Target, Microcin J25-processing protein McjB C-terminal domain-containing protein: MGPLRNVWRLPAADRALLFKTVLWLGATRFALWFLPLKVVRRLLARAARPTFGTRPTKERIAWAISVAQRVVPQATCLPQALVAEALLTRGGHPAELRIGVMKTARDRLLAHAWVESGGRIVVGERRALLRYTPLPPLPGARV

Starting nanobody, numbered sequentially along its chain: DVQLVESGGGLVQPGGSLRLSCAASESIADTLMMAWYRQGPGEQRELVAVIFLDGKTAYADSVKGRFTISRDNAKNMVYLLMSNLRPEDTAVYYCNRDGQPPWGQGTQVTVSS

Computed backbone of the complex, before any changes:
């Protein structure tokens, strides 16, 4: 059976993280249809303010996004990266959103988004990434 | 919503040049990635060139050395200078921001003798 059948065997913290991740990913996908990227990032930054309490590891956040994207339609690399940035920040981890390009095995150029934390790619790892993105935030992103 | 309007396409002979323009309805000064895509007959839309907010660019191998992307944030314009055009460059060209919808109508470029 699929990963949704296994949700009942997860610790309560993982179930809560997964539910939140699905909700945020769905909301982010929806918002990107109508709002510019900078506005969506600003809204997520407000939701991503760190809290006290249980803080998921980078690995659990990556897991939650990998599962959530299977149930959220059109949750491509950009929505995933935006949610990863927000969840990492809320969990007290450094998070750096990147937008760049990569080449496929057929030498096609593709736009791609990913997130790094502490120098490691947490979400969106791809072969042969070309890292030509500015560091994230615009001055208003902290509002 | 930001609207993007492409222009500057046309019929040109092989070896010729065209300059495509993209006018944005809102400021692009904060847009992380502006791009040109193209779609040939019966083909999927493919990325041709990107320009990032910090000015760095990247190009598909098929157009590298022949095409130049630029952006003028003050005028909310993005350009694609195409030189040494080949018949395989024939396509509808689309301007885009951040790789996300919406897409414009595009501008047709036809390279034939």
């Amino acid at each position: 059976m699929g990963p949704l059948r296994n949700v009942w065997r997860l610790p309560a913290a993982d179930r809560a993280l997964l539910f939140k991740t699905v909700l945020w990913l769905g909301a982010t996908r929806f918002a990107l249809w109508f709002l510019p990227l900078k506005v969506v990032r600003r809204l997520l930054a407000r939701a991503a303010r760190p809290t006290f309490g249980t803080r998921p590891t980078k690995e659990r956040i990556a897991w939650a996004i990998s599962v959530a994207q299977r149930v959220v339609p059109q949750a491509t690399c950009l929505p995933q990266a935006l949610v990863a940035e927000a969840l990492l920040t809320r969990g007290g981890h450094p998070a750096e959103l990147r937008i760049g390009v990569m080449k496929t095995a057929r030498d096609r150029l593709l736009a791609h988004a990913w997130v790094e934390s502490g120098g490691r790619i947490v979400v969106g790892e791809r072969r042969a990434l070309l890292r030509y993105t500015p560091l994230p935030p615009l001055p208003g992103a902290r509002v | 919503d930001v609207q993007l309007v492409e222009s500057g396409g046309g019929l040109v002979q092989p070896g010729g040049s065209l300059r495509l323009s993209c006018a944005a309805s809102e400021s692009i000064a904060d847009t992380l990635m502006m791009a040109w895509y193209r779609q040939g007959p019966g083909e999927q839309r493919e990325l041709v060139a990107v320009i990032f907010l910090d000015g760095k660019t990247a190009y598909a191998d098929s157009v590298k050395g022949r095409f130049t992307i630029s952006r003028d944030n003050a005028k909310n314009m993005v350009y694609l200078l195409m030189s040494n055009l080949r018949p395989e460059d024939t396509a509808v060209y689309y301007c885009n921001r951040d790789g996300q919808p919406p897409w414009g109508q595009g501008t047709q470029v036809t390279v034939s003798s």

All structures and outcomes here are computed, and none has been measured in an experiment.

## Round 1: K56W

Problem: What does the replacement K56W do in the binder's CDR2?

Solution: It is predicted to weaken binding and is discarded. It trades a positive charge for a bulky aromatic ring, but neither version docks reliably, so contacts cannot explain the loss.

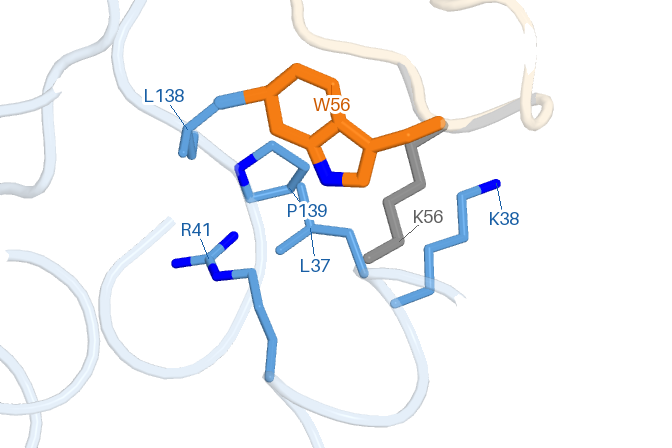
K56W (old side chain gray, new orange) near target L37, K38, R41 and L138 (blue), with the old binder overlaid on the new pose. Throughout, dashed lines are the polar contacts of just the one model drawn; the text goes by what most predictions agree on, which may be fewer bonds.

## Round 2: D98F

Problem: How does D98F, from acidic to aromatic, fare in CDR3?

Solution: It underperforms in silico, so the aspartate stays. The binder's placement is uncertain with either residue, leaving the cause unknown.

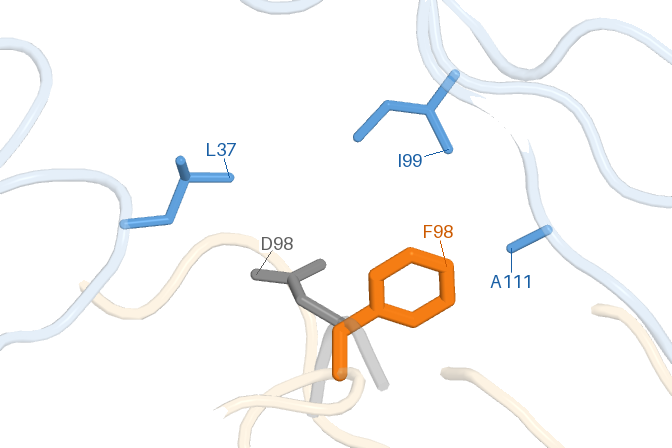
D98F with target L37, I99 and A111.

## Round 3: R97K

Problem: What follows from R97K, which preserves a positive charge in CDR3?

Solution: Predicted affinity falls, and the starting design remains the parent sequence. There is still no dependable interface from which to read a reason.

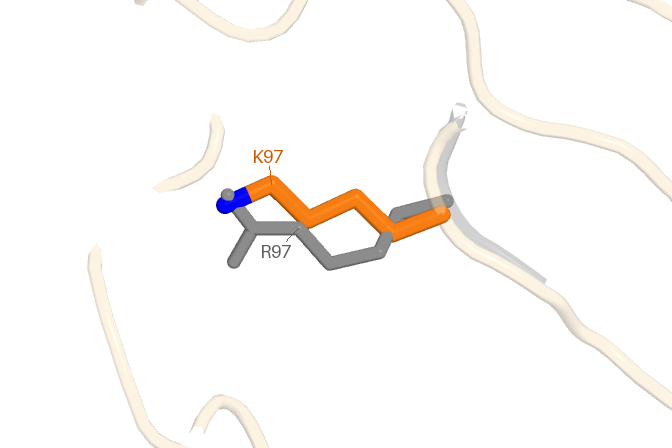
R97K, with the old binder overlaid on the new pose and no target residue near enough to draw.

## Round 4: G99L

Problem: What happens when G99L adds a hydrophobic side chain to CDR3?

Solution: Predicted affinity rises sharply, and the replacement enters the parent sequence. The binder now adopts a well-defined pose, with its L99 against target I99, A111 and H112. Leucine probably supplies a nonpolar anchor that glycine cannot, and it may also make the loop less flexible.

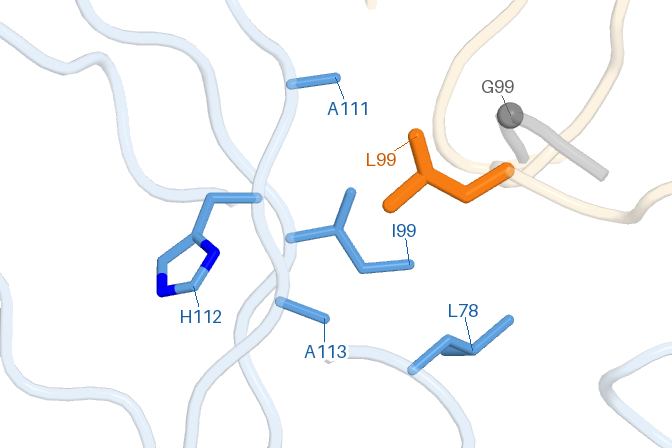
G99L with target L78, I99, A111, H112 and A113.

## Round 5: L99M

Problem: How does L99M compare at the same position?

Solution: The two are about level by the score, and leucine is retained. Methionine meets the same target residues, I99, A111 and H112, suggesting that this patch accepts either of these similarly sized hydrophobic side chains.

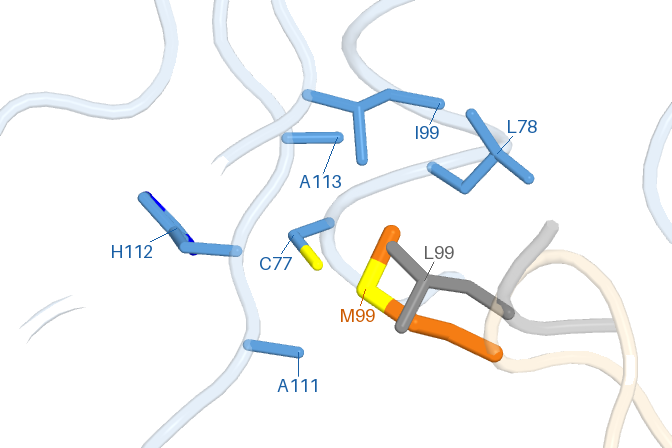
L99M with target C77, L78, I99, A111, H112 and A113.

## Round 6: A58V

Problem: What is the effect of A58V in CDR2?

Solution: It is far inferior by the score and is dropped. Alanine only grazes target V101 and L109, and with valine the binder no longer docks convincingly. There may be too little room for a branched side chain, although no reliable structure confirms a clash.

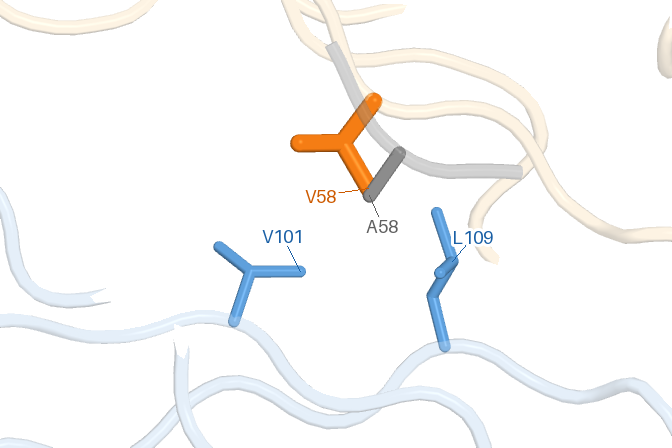
A58V with target V101 and L109.

## Round 7: D98T

Problem: How does CDR3 respond to D98T?

Solution: The replacement is predicted to weaken binding greatly and is rejected. Aspartate rests against target L37, whereas the threonine variant has no trustworthy pose. Removing the charge or adding a branch near the backbone may disturb the loop that presents binder L99.

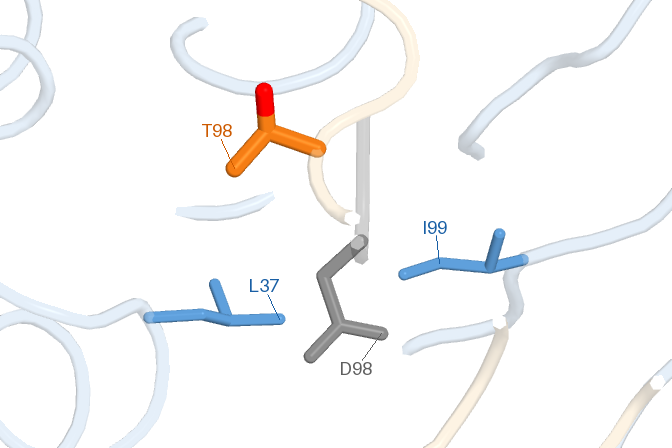
D98T near target L37 and I99, with the variant overlaid on the earlier design's pose.

## Round 8: D98I

Problem: What about D98I, which makes that position nonpolar?

Solution: It underperforms in silico, so aspartate remains. The side chain's contact moves from target L37 to A111. Binder M33 and L47 lose their contacts with that alanine, and binder Q100 loses a hydrogen bond to the backbone of target L32.

Binder L99 now reaches target C77, and the backbone of binder Y59 hydrogen-bonds to target K103. Isoleucine seems to rearrange the interface at a cost these gains do not cover.

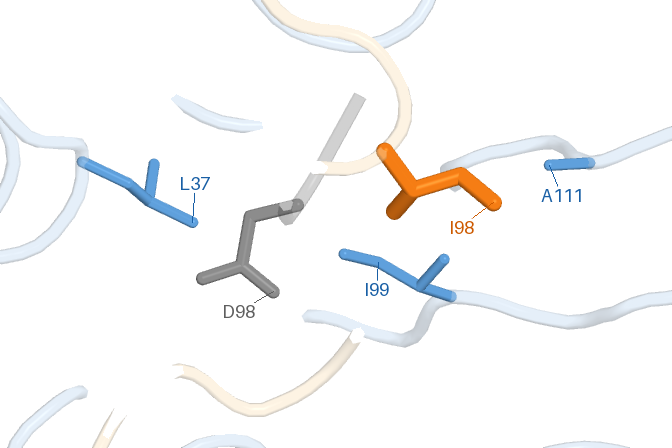
D98I with target L37, I99 and A111.

## Round 9: L32V

Problem: What comes of shortening a side chain in the binder's CDR1 with L32V?

Solution: It outperforms the parent sequence in silico and is carried forward. Leucine lies against target L138, while valine only brushes target I99, and binder F52 loses contact with target L135. These changes do not explain the gain. They may also be unsteady, since later views of this same design show both the L138 and L135 contacts.

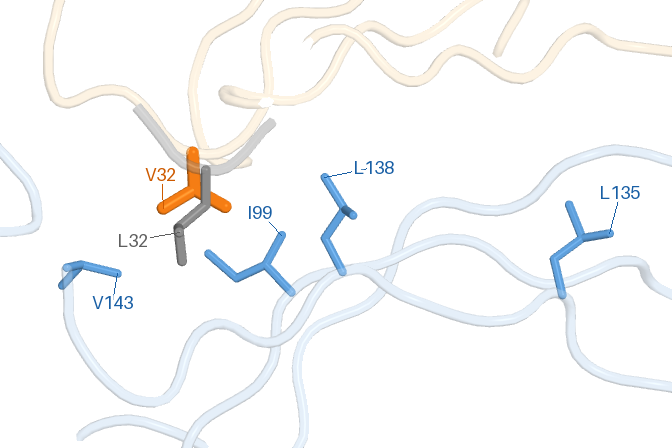
Binder L32V with target I99, L135, L138 and V143.

## Round 10: P102R

Problem: What does P102R do at the end of CDR3?

Solution: It is predicted to strengthen binding and joins the parent sequence. Both side chains lie against target W33. Elsewhere, binder V2 gains contacts with target F34 and L35, and binder Q100 shifts its packing from target L37 to P36. Arginine's positive group may suit the tryptophan ring, or removing proline may let the neighboring residues settle closer.

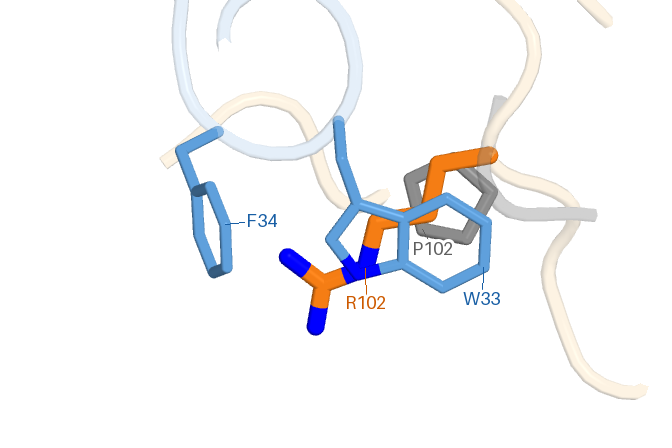
P102R with target W33 and F34.

## Round 11: P101E

Problem: How does P101E fare one residue earlier in CDR3?

Solution: Predicted affinity falls, and this proline is kept. It nestles against target R29 and L32, whereas glutamate only skims target R29, W33 and T76, forming no salt bridge. Binder Q100 regains packing with target L37, but binder V2 loses target F34 and L35. Close fit appears to matter more here than an opposite charge.

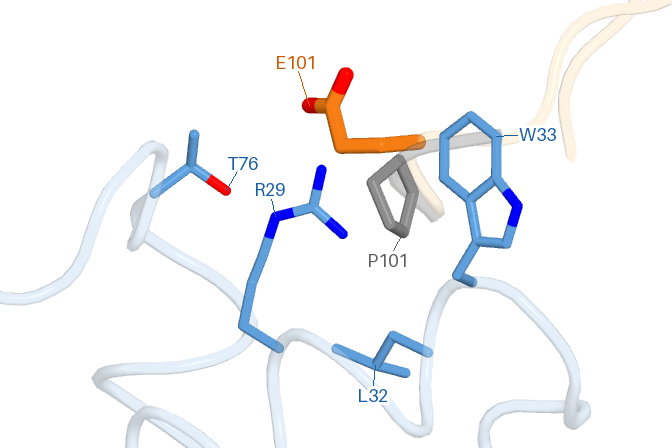
P101E with target R29, L32, W33 and T76.

## Round 12: D54N

Problem: What happens when D54N removes a negative charge from CDR2?

Solution: Predicted affinity is essentially unchanged, and the replacement is not adopted. Neither residue touches the target consistently, which probably explains the indifference. Binder V32 exchanges target L138 for V143 with no evident net effect.

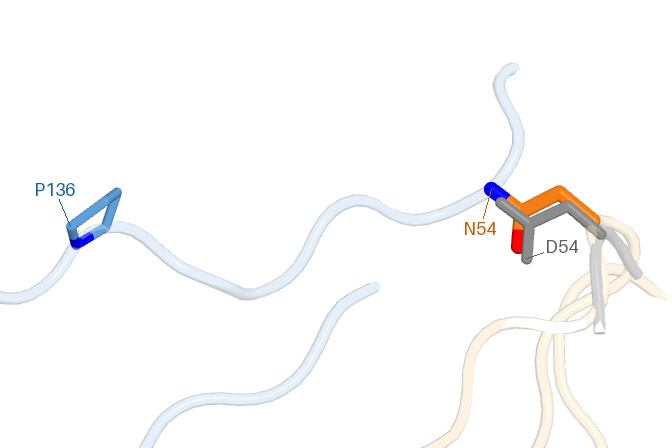
D54N with target P136.

## Round 13: F52V

Problem: How does F52V, from aromatic to aliphatic, perform in CDR2?

Solution: It is inferior by the score, so phenylalanine stays. The ring spans target V101 and L135, while valine meets target L135 and P136. Binder M33 and Q100 gain packing with target L135 and L37 respectively, and the backbone of binder Y59 gains a hydrogen bond to target K103. These apparently fail to make up for the ring's broader reach.

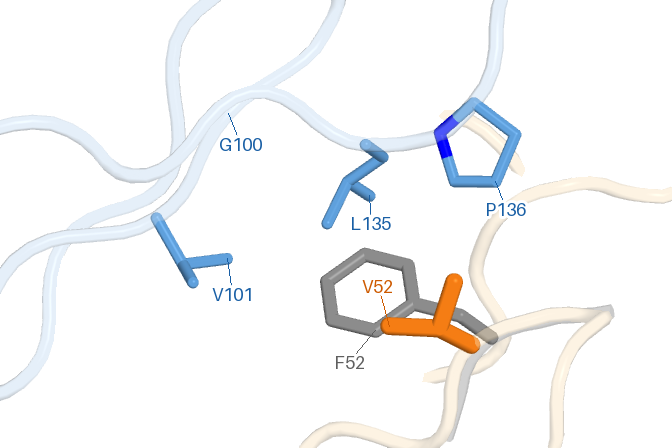
F52V with target G100, V101, L135 and P136.

## Round 14: P101L

Problem: What results from P101L, which keeps this CDR3 position nonpolar?

Solution: It is predicted to weaken binding and is set aside. Leucine maintains contact with target R29 but trades target L32 for T76. Glutamate also loses target L32, so proline's compact ring or its constraint on the backbone may be what suits this site.

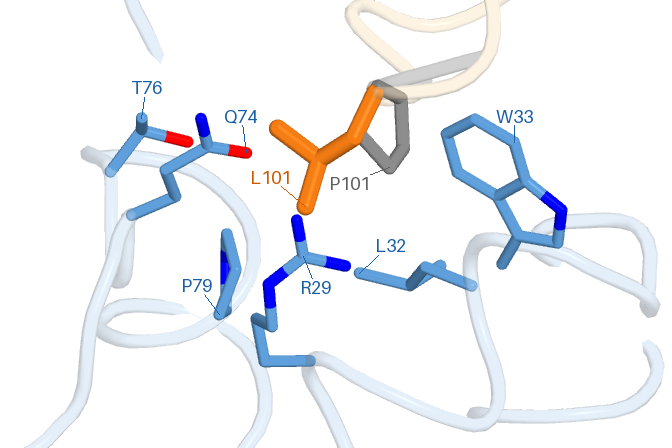
P101L with target R29, L32, W33 and T76 among the residues drawn.

## Round 15: D98E

Problem: What does lengthening the acidic side chain in CDR3 with D98E do?

Solution: It roughly ties with the parent sequence in silico, and aspartate is retained. Both acids rest against target L37, which binder Q100 now packs against too. Since phenylalanine, threonine and isoleucine all underperform here, the negative charge may be what matters, though no salt bridge is seen.

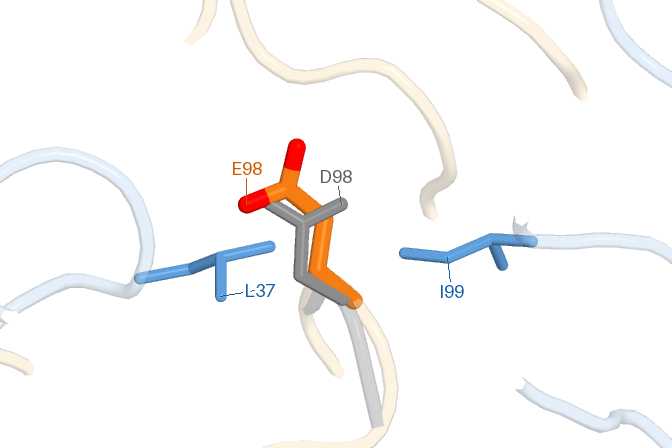
D98E with target L37 and I99.

## What the predictions favor

The best design carries G99L, L32V and P102R. It is far superior to the start by the score, and its interface is confidently predicted.

Its sequence: DVQLVESGGGLVQPGGSLRLSCAASESIADTVMMAWYRQGPGEQRELVAVIFLDGKTAYADSVKGRFTISRDNAKNMVYLLMSNLRPEDTAVYYCNRDLQPRWGQGTQVTVSS

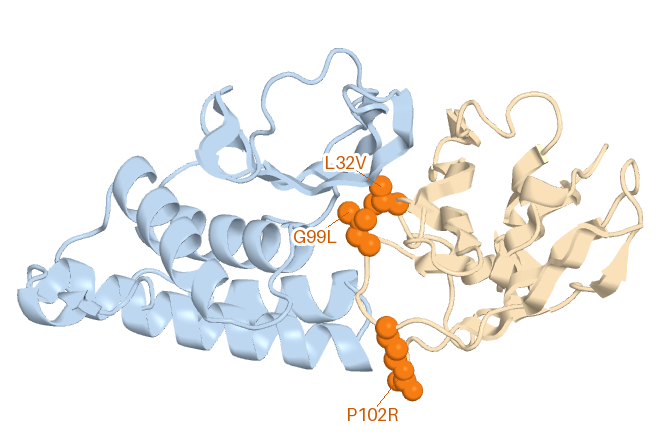
The whole final complex, with the target pale blue, the binder pale orange and side chains that differ from the start as orange spheres.

The predictions favor a largely hydrophobic interface led by CDR3. Binder position 99 suits leucine or methionine, with leucine lying against target L78, A111, H112 and A113 in the final model. Binder Q100 hydrogen-bonds to the backbone of target L32, L35 and L37. Around these two, the preferred binder residues are an acid at 98, proline at 101 and arginine at 102, beside target W33.

In the other binder loops, the models prefer valine to leucine at 32, the aromatic ring at 52 and the small alanine at 58. Binder V2, M33, L47 and V50 add nonpolar contacts, while binder D30 and D61 form salt bridges with target K38 and K103 respectively. No replacement tests those six residues or binder Q100.

The predictions argue most strongly against valine at binder position 58, threonine at 98 and glycine at 99. They also disfavor isoleucine or phenylalanine at 98, glutamate or leucine at 101, and shrinking the ring at 52 to valine.